# Minibinder design review: Crossiella UreF

A phenylalanine in a loop near the N terminus marks this site on UreF, a urease accessory protein from Crossiella. The site also takes in a helical surface of valine, leucine and threonine, bordered by polar and acidic side chains.

Target sequence: MSTEFPRTSALLNAVELANSAPSPGRRRWQWRVGESALHLHAETNLIGCGAGLHYAQISLAAQGWSTLVTRFPDPLAPNRLATVEALDQREPTTDAVVLATAALTRLTARDGDTRAMSPALLHGLVAVAGGFGVALHALTEPGAGPDTLLALTTVNPDRRAARLATGEAVAAVLLAAETSGVRAELLGSGRVMWRARELLARAMALGAGTPQAVLRAAP

Starting minibinder, 91 residues: MKKLFIGGIDLSKMKLSGSEKKKLKEVRKLLSSFRKFFKKVLKKLLKLKKKGKKKPVAKLNKKLIKKFRKKFAEVMNIERELRREIEEERK

The two are predicted to dock like this:
Amino acid sequence: MSTEFPRTSALLNAVELANSAPSPGRRRWQWRVGESALHLHAETNLIGCGAGLHYAQISLAAQGWSTLVTRFPDPLAPNRLATVEALDQREPTTDAVVLATAALTRLTARDGDTRAMSPALLHGLVAVAGGFGVALHALTEPGAGPDTLLALTTVNPDRRAARLATGEAVAAVLLAAETSGVRAELLGSGRVMWRARELLARAMALGAGTPQAVLRAAP
Amino acid sequence: MKKLFIGGIDLSKMKLSGSEKKKLKEVRKLLSSFRKFFKKVLKKLLKLKKKGKKKPVAKLNKKLIKKFRKKFAEVMNIERELRREIEEERK
């Protein structure tokens, strides 16, 4: 069972899946594959990089590999965003398999049986984002119909670590929604970010943080 | 065509060969059938967990893990072959 994905194969598969992660901008990151680890490099689009990092971790976990992630491992090389070590192999948990499967199924077109966002799911997604130090806010646009906008915000939006963590949270939230039958999509326009900031100002008052990413869930 | 990234390559921006289109179609079919299976299993797991039926949950979990291992390997192999073919044609 665990020998079906030797470490080298698992690392290559993890990069393949990670490169399919959602991204708000151009895909200009690079993965370097070592014997026991993956190394993620990029100058820009750290949100896309964070989503890829999460996909790599989920892929390795679903292949039975425990991981150690070191973020910004070299302060003198700020474009080295993360190292993901594949440590030990064991039977994967069902949860890891479920999330990796969600990542694969997100490659397919939305079908007609997606669900609306429930309050219980929303509370769970807030907790998922919170695990990365990222706040999640549901926004209602007047006259927008049944769509739910989800803004991911941080208090230190200019820091590269906050952007990377936001990307990780984006992936984790999208996968959690997918496993609950809700297809959410990462939106990539600056107009959306401006709109999210405006809606937050109306709803949340001071202290809501700065939107770094916006997702849309439509039934 | 909806944007699709295989191994970091945006396939919607490429003029694919007949062979590449066939592999892409195979990947999409494989993923679609796996998604249908996965949705059915998740619904069943949720029902069984609500009823507190631990033995059937464990059995279904083992079935899901086994199916994942086979299907994940198949998808990764075809995606890798497709990526290699695309890269080879652009040398």

All structures and binding effects described here are computed, and none has been measured.

The binder meets the target with an N-terminal loop and two helices. Helix 1 runs along the target from V98 to D111, while helix 2 reaches from target T94 past target F5 to target E16. Mutations always refer to the binder, and each variant is made from and compared with the incumbent, the best design so far.

## I65L+F72Q

In helix 2, I65 rests on target P92, and F72 sits among target F5, N13, Q63 and L104. Mutating both brings a large predicted loss, and the starting design stays.

The binder adopts a different pose, with Q72 against target V97, V98 and T101 and L65 grazing target L104, T105 and T108. Losing the aromatic ring may remove an anchor, though I65L could contribute.

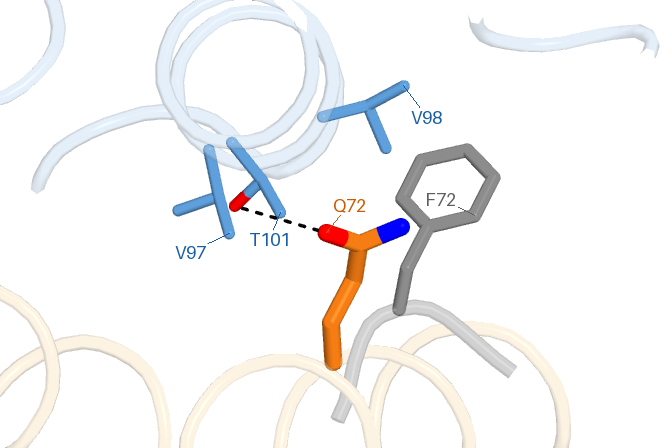
F72Q with the old binder laid onto the new pose, showing the old side chain in gray, the new one in orange and target V97, V98 and T101 in blue. In every panel, a dashed line is a polar contact in that particular model; a bond that most other predictions lack is treated as absent in the text.

## R35Y+F72Y

R35 in helix 1 lies against target T105, hydrogen-bonds to target T108 and the A109 backbone, and forms a salt bridge with target D111. It becomes tyrosine, as does F72 beside target F5 and L104. The variant underperforms badly in silico and is dropped.

No reliable pose emerges, so contacts cannot explain the result. Tyrosine cannot replace arginine's salt bridge, but the two mutations' effects are not separated.

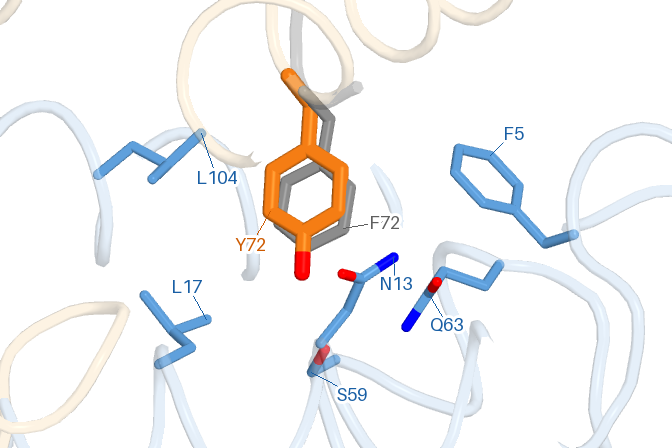
F72Y with the variant laid onto the earlier design's pose, among target F5, N13, L17, S59, Q63 and L104.

## K2A+I65T

K2 in the loop only brushes target A109 and R110, while I65 meets target P92. Predicted binding is reduced, and neither mutation is kept.

A2 has no lasting contact, and T65 only skims target P92 and V97. The binder loop also loses contacts with target S20, R27 and L107. Looser packing in both regions is a plausible cause.

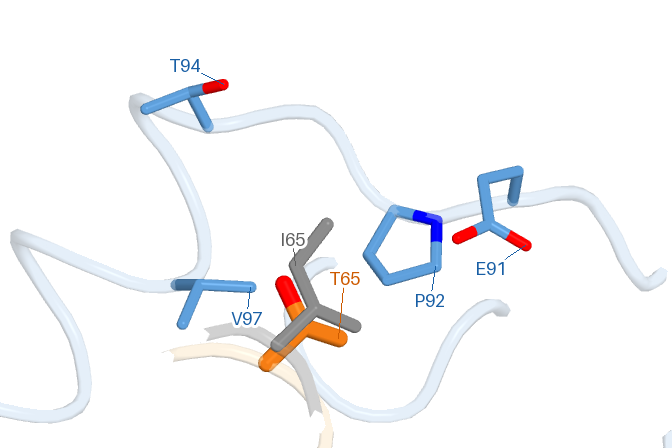
I65T beside target E91, P92, T94 and V97.

## L64V+A73L

These helix 2 mutations shorten L64, which contacts target V97, and enlarge A73, which contacts target F5. The result is far inferior by the score, leaving the incumbent in place.

L73 still meets target F5, but V64 loses steady contact and binder N61 leaves target T94. Binder F38 picks up target A102, T105 and T179, suggesting that the redistributed bulk changes how the helices sit.

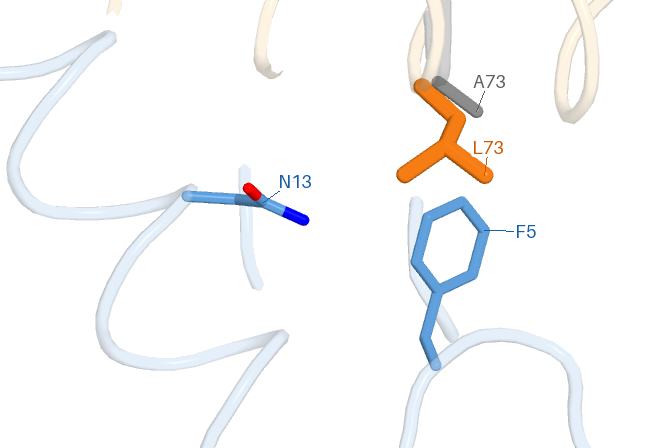
A73L beside target F5 and N13.

## K2P+N61E

K2 lightly touches target A109 and R110, and N61 in helix 2 lies against target T94 and hydrogen-bonds to it. The pair yields a predicted gain and becomes the incumbent.

E61 preserves both interactions, P2 makes no steady contact, and binder R35 loses its hydrogen bond to target T108. These contacts do not explain the gain. Proline may restrict the loop, or lowering this lysine-rich binder's positive charge may help.

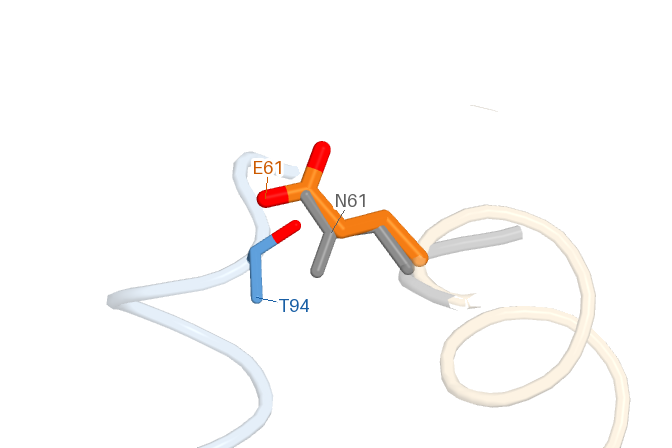
N61E beside target T94.

## E61Y+K70H

E61 hydrogen-bonds to target T94, whereas K70, also in helix 2, has no regular target partner. This variant underperforms in silico, so E61 and K70 remain.

Y61 leans on target T94 without the hydrogen bond, and H70 stays out of contact. Losing that bond or the negative charge may account for the result.

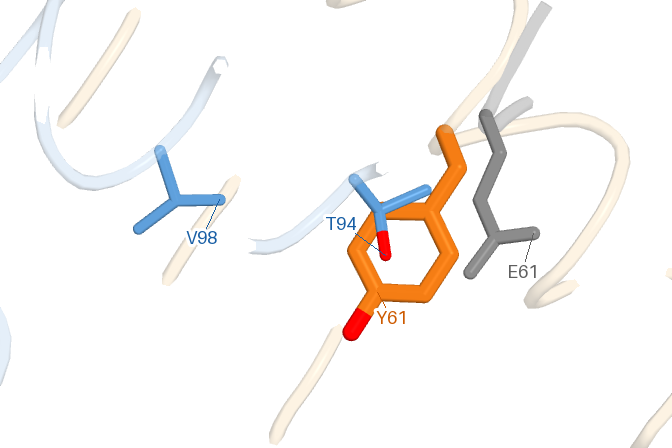
E61Y beside target T94 and V98.

## F38V+R69L+E79M

F38 in helix 1 covers target V98 and T101. In helix 2, R69 touches target F5 and forms a salt bridge with target E4, while E79 sits near the like-charged target E16. Predicted binding is improved, and all three mutations are carried forward.

V38 retains target T101, L69 retains target F5, and M79 reaches target L107. The loop adjusts, with binder K3 bonding to the target P24 backbone and binder F5 settling on target S20 and S23. Replacing charge repulsion with nonpolar packing plausibly outweighs the lost salt bridge, although no mutation is tested alone.

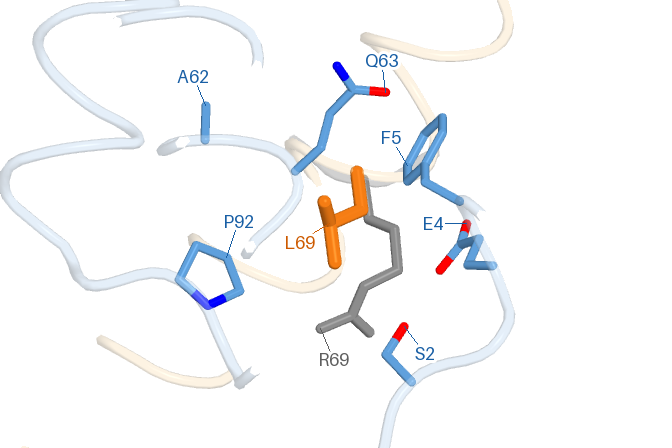
R69L among target E4, F5, A62, Q63 and P92.

## L31I+F34H+L69Q+F72Y

In helix 1, L31 contacts target L104, L107 and T108, and F34 contacts target T101. In helix 2, L69 and F72 share target F5, with F72 also meeting target N13, Q63 and L104. The combination outperforms the incumbent in silico and replaces it.

I31 keeps leucine's partners, and Q69 touches target F5 and P92. H34 hydrogen-bonds to target T101, and Y72 to target S59. Rings that both pack and pair with a hydroxyl may suit this partly polar surface, though the credit belongs to the whole set. F72Y is evidently tolerated here, which points to R35Y or the different context in its earlier loss.

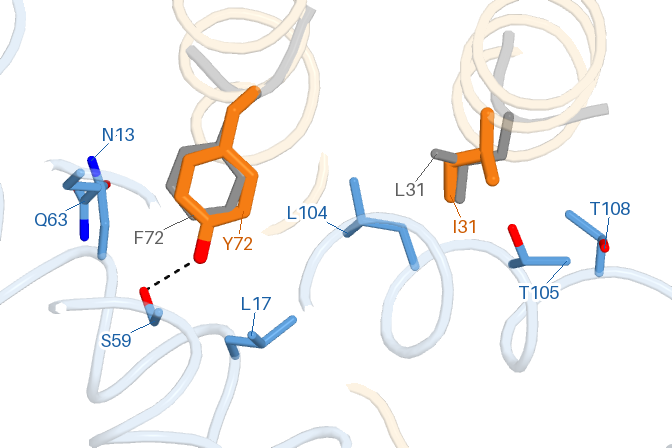
F72Y and L31I with target N13, S59, Q63, L104, T105 and T108.

## G8S+V38A+E61D

G8 in the loop forms a backbone-to-backbone hydrogen bond with target N19. V38 contacts target T101, and E61 now only grazes target T94. A large predicted loss follows, and the variant is discarded.

S8 lies against target R27 without the backbone bond, and binder F5 leaves target S20 and S23. A38 keeps its partner, while D61 has none. Glycine may permit a loop shape that serine disfavors, though the shorter side chains at 38 and 61 could also matter.

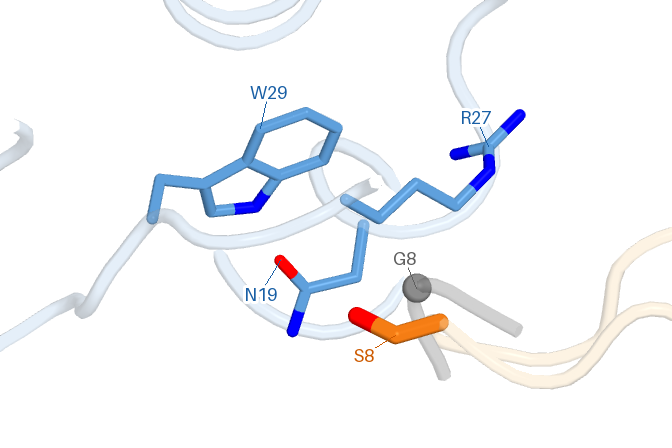
G8S beside target N19, R27 and W29.

## I31L+H34I+L64W

I31 sits against target L104, L107 and T108, H34 bonds to target T101, and L64 rests on target V97. The variant is inferior by the score and is set aside.

L31 keeps the same partners, and W64 adds target T94. I34 shifts to target L104, and its side chain cannot hydrogen-bond. That lost bond, together with lost loop packing on target S20 and S23, may outweigh the larger ring's contact.

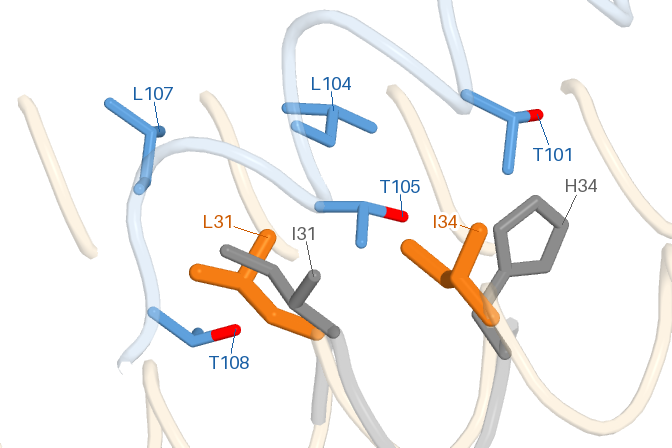
I31L and H34I with target T101, L104, T105, L107 and T108.

## I31T+H34R

Here I31, on the target's L104, L107 and T108 patch, becomes polar, and H34, bonded to target T101, becomes long and charged. Predicted binding is sharply reduced, and the incumbent stands.

T31 retains only target L104, and R34 scarcely reaches target T101. Helix 1 probably suffers from losing nonpolar coverage and a hydrogen bond together.

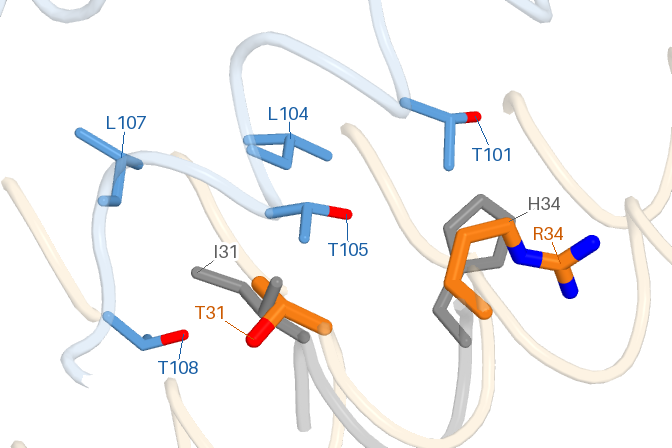
I31T and H34R with target T101, L104, T105, L107 and T108.

## L4E+R80S

L4 in the loop touches target L107, and R80 in helix 2 hydrogen-bonds to target N13. Predicted binding is essentially unchanged, so the incumbent is retained.

Binder E4 has no stable contact, and S80 only brushes target E16. New hydrogen bonds, from the binder G7 backbone to target S20 and from binder E61 to target T94, may compensate. Alternatively, the original contacts may contribute little.

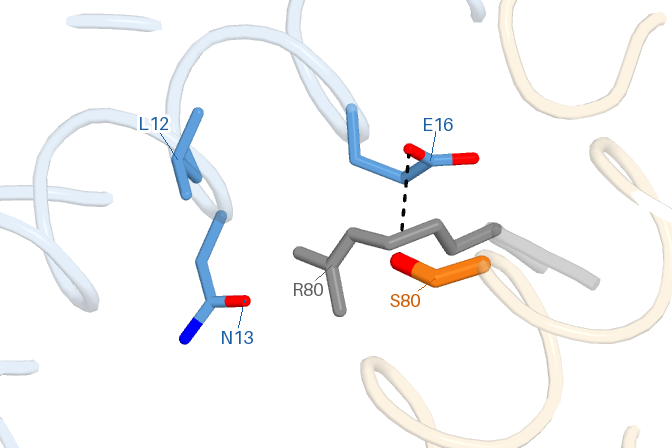
R80S beside target L12, N13 and E16.

## L42W+K62R+L64I+R83E

L42 in helix 1 meets target V98. Along helix 2, K62 touches target E91, L64 touches target V97, and R83 forms a salt bridge with target E16. The set produces a predicted loss and is not adopted.

W42 stays on target V98, but R62 disengages and I64 hardly reaches target V97. E83 puts a negative charge near target E16. Turning attraction into repulsion is a likely contributor, alongside the thinner packing.

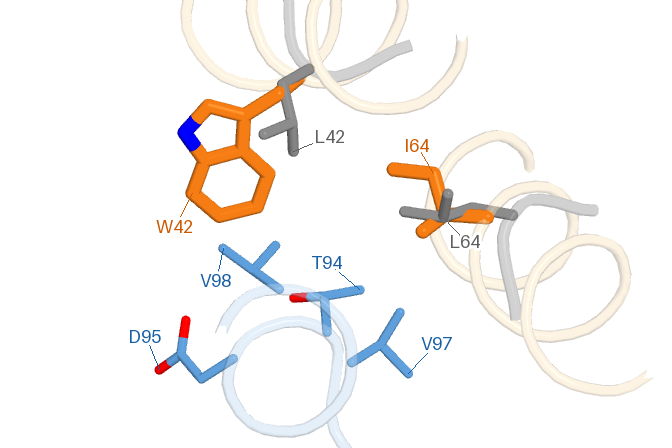
L42W and L64I with target T94, D95, V97 and V98.

## I31L+L64Y+Q69R+A73S

I31 covers target L104, L107 and T108, and L64 meets target V97. Q69 and A73 both contact target F5, with Q69 also on target P92. In silico, this variant underperforms the incumbent, which stays.

L31 keeps its partners, R69 contacts target E4 and F5, and S73 only skims target F5. Y64 spreads over target T94, V97 and V98 and bonds to target T101, while binder H34 loses its hold on that threonine. The tyrosine may therefore displace an existing interaction.

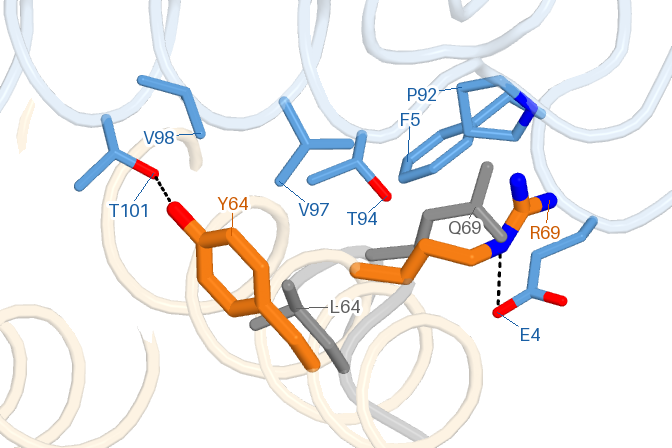
Q69R and L64Y with target E4, F5, P92, T94, V97, V98 and T101.

## G8S+L42A+F68R

G8 bonds to the target N19 backbone, L42 contacts target V98, and F68 in helix 2 nestles among target A62, V97 and A100. The predicted loss is large, and none of the mutations is kept.

S8 merely grazes target R27, and A42 loses contact. R68 leaves the alanines, lying along target V97 and V98 and bonding to target T101. A charged group probably suits the ring's nonpolar site poorly, although G8S also appears in an earlier large loss.

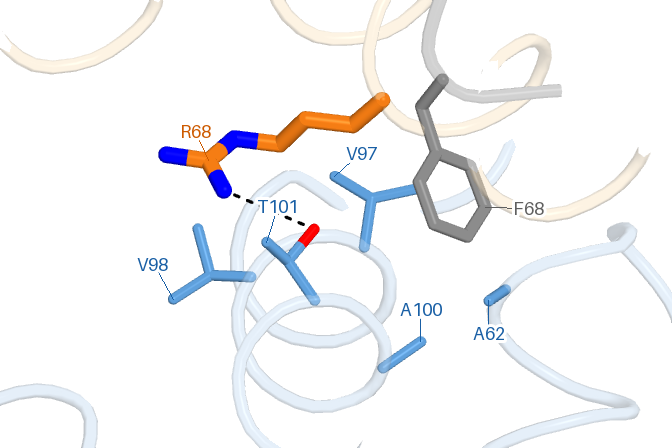
F68R among target A62, V97, V98, A100 and T101.

## I6L+L64F

I6 in the loop has a glancing contact with target N19, and L64 sits on target V97. With both mutated, predicted binding is reduced and the incumbent holds.

L6 brushes target E16 and N19, and F64 contacts target T94 and V97. The contacts offer no clear reason for the loss.

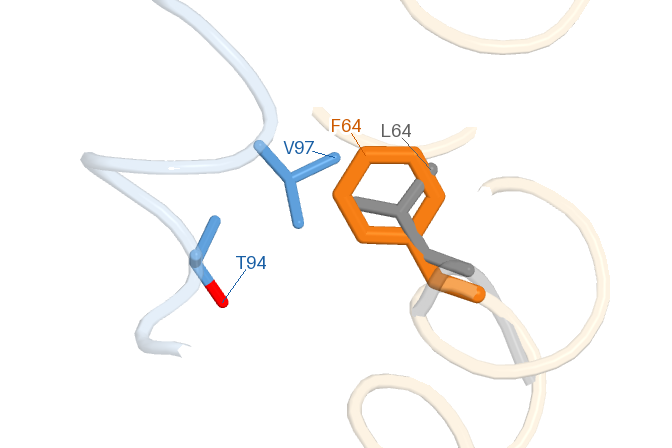
L64F beside target T94 and V97.

## Y72T+R80Y

Y72 fits against target F5, Q63 and L104 and bonds to target S59, while R80 bonds to target N13. This variant is inferior by the score and is not carried forward.

T72 only just reaches target L104, and Y80 only grazes target E16. Binder Q69 and A73 also lose target F5. Since R80S accompanies no clear change earlier, removing the ring at 72 is the likelier cause.

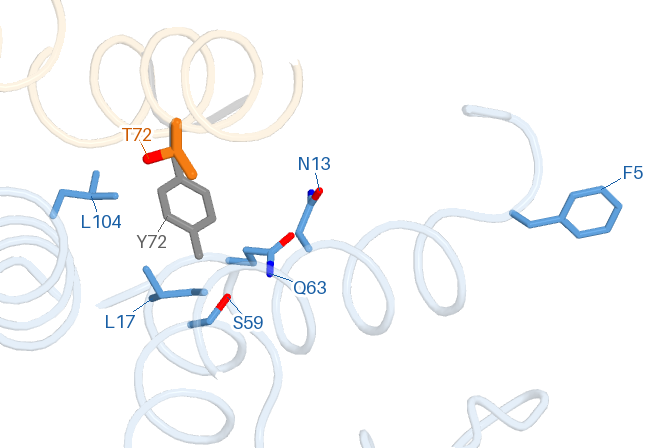
Y72T among target F5, N13, L17, S59, Q63 and L104.

## K2P+L31I+F34H+F38V+N61E+R69Q+F72Y+E79M

The best design overall carries these mutations relative to the start. It shows a large predicted gain over the starting design, and its interface is modelled with confidence.

Final sequence: MPKLFIGGIDLSKMKLSGSEKKKLKEVRKLISSHRKFVKKVLKKLLKLKKKGKKKPVAKLEKKLIKKFQKKYAEVMNIMRELRREIEEERK

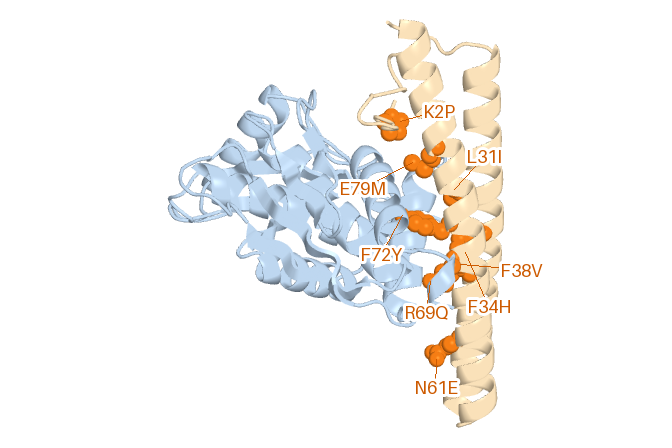
The whole final complex, with the target in pale blue, the binder in pale orange and side chains that differ from the start as orange spheres.

## What UreF wants from a binder

Every variant combines mutations, so preferences at single positions are inferences. On helix 2, the predictions favor aromatic rings at 68 and 72: phenylalanine against target A62, V97 and A100, and tyrosine against target F5, Q63 and L104, bonding to target S59. They also favor leucine at 64 on target V97, isoleucine at 65 on target P92 and alanine at 73 beside target F5. Near target E16, neutral M79 and positive R83 are preferred.

On helix 1, the favored pattern is an aliphatic residue at 31 over target L104 and L107, histidine at 34 bonding to target T101, arginine at 35 pairing with target D111, and moderate nonpolar side chains at 38 and 42. In the loop, glycine at 8 supports the modelled backbone bond to target N19. Binder positions 4 and 80 appear more tolerant.

The predictions argue against acidic side chains near target E16, replacing the rings at 68 or 72 with non-aromatic polar residues, and serine at 8. Extra contact is no guarantee of a predicted gain: aromatic residues at 64 touch more of the target, yet every variant that replaces L64 underperforms in silico.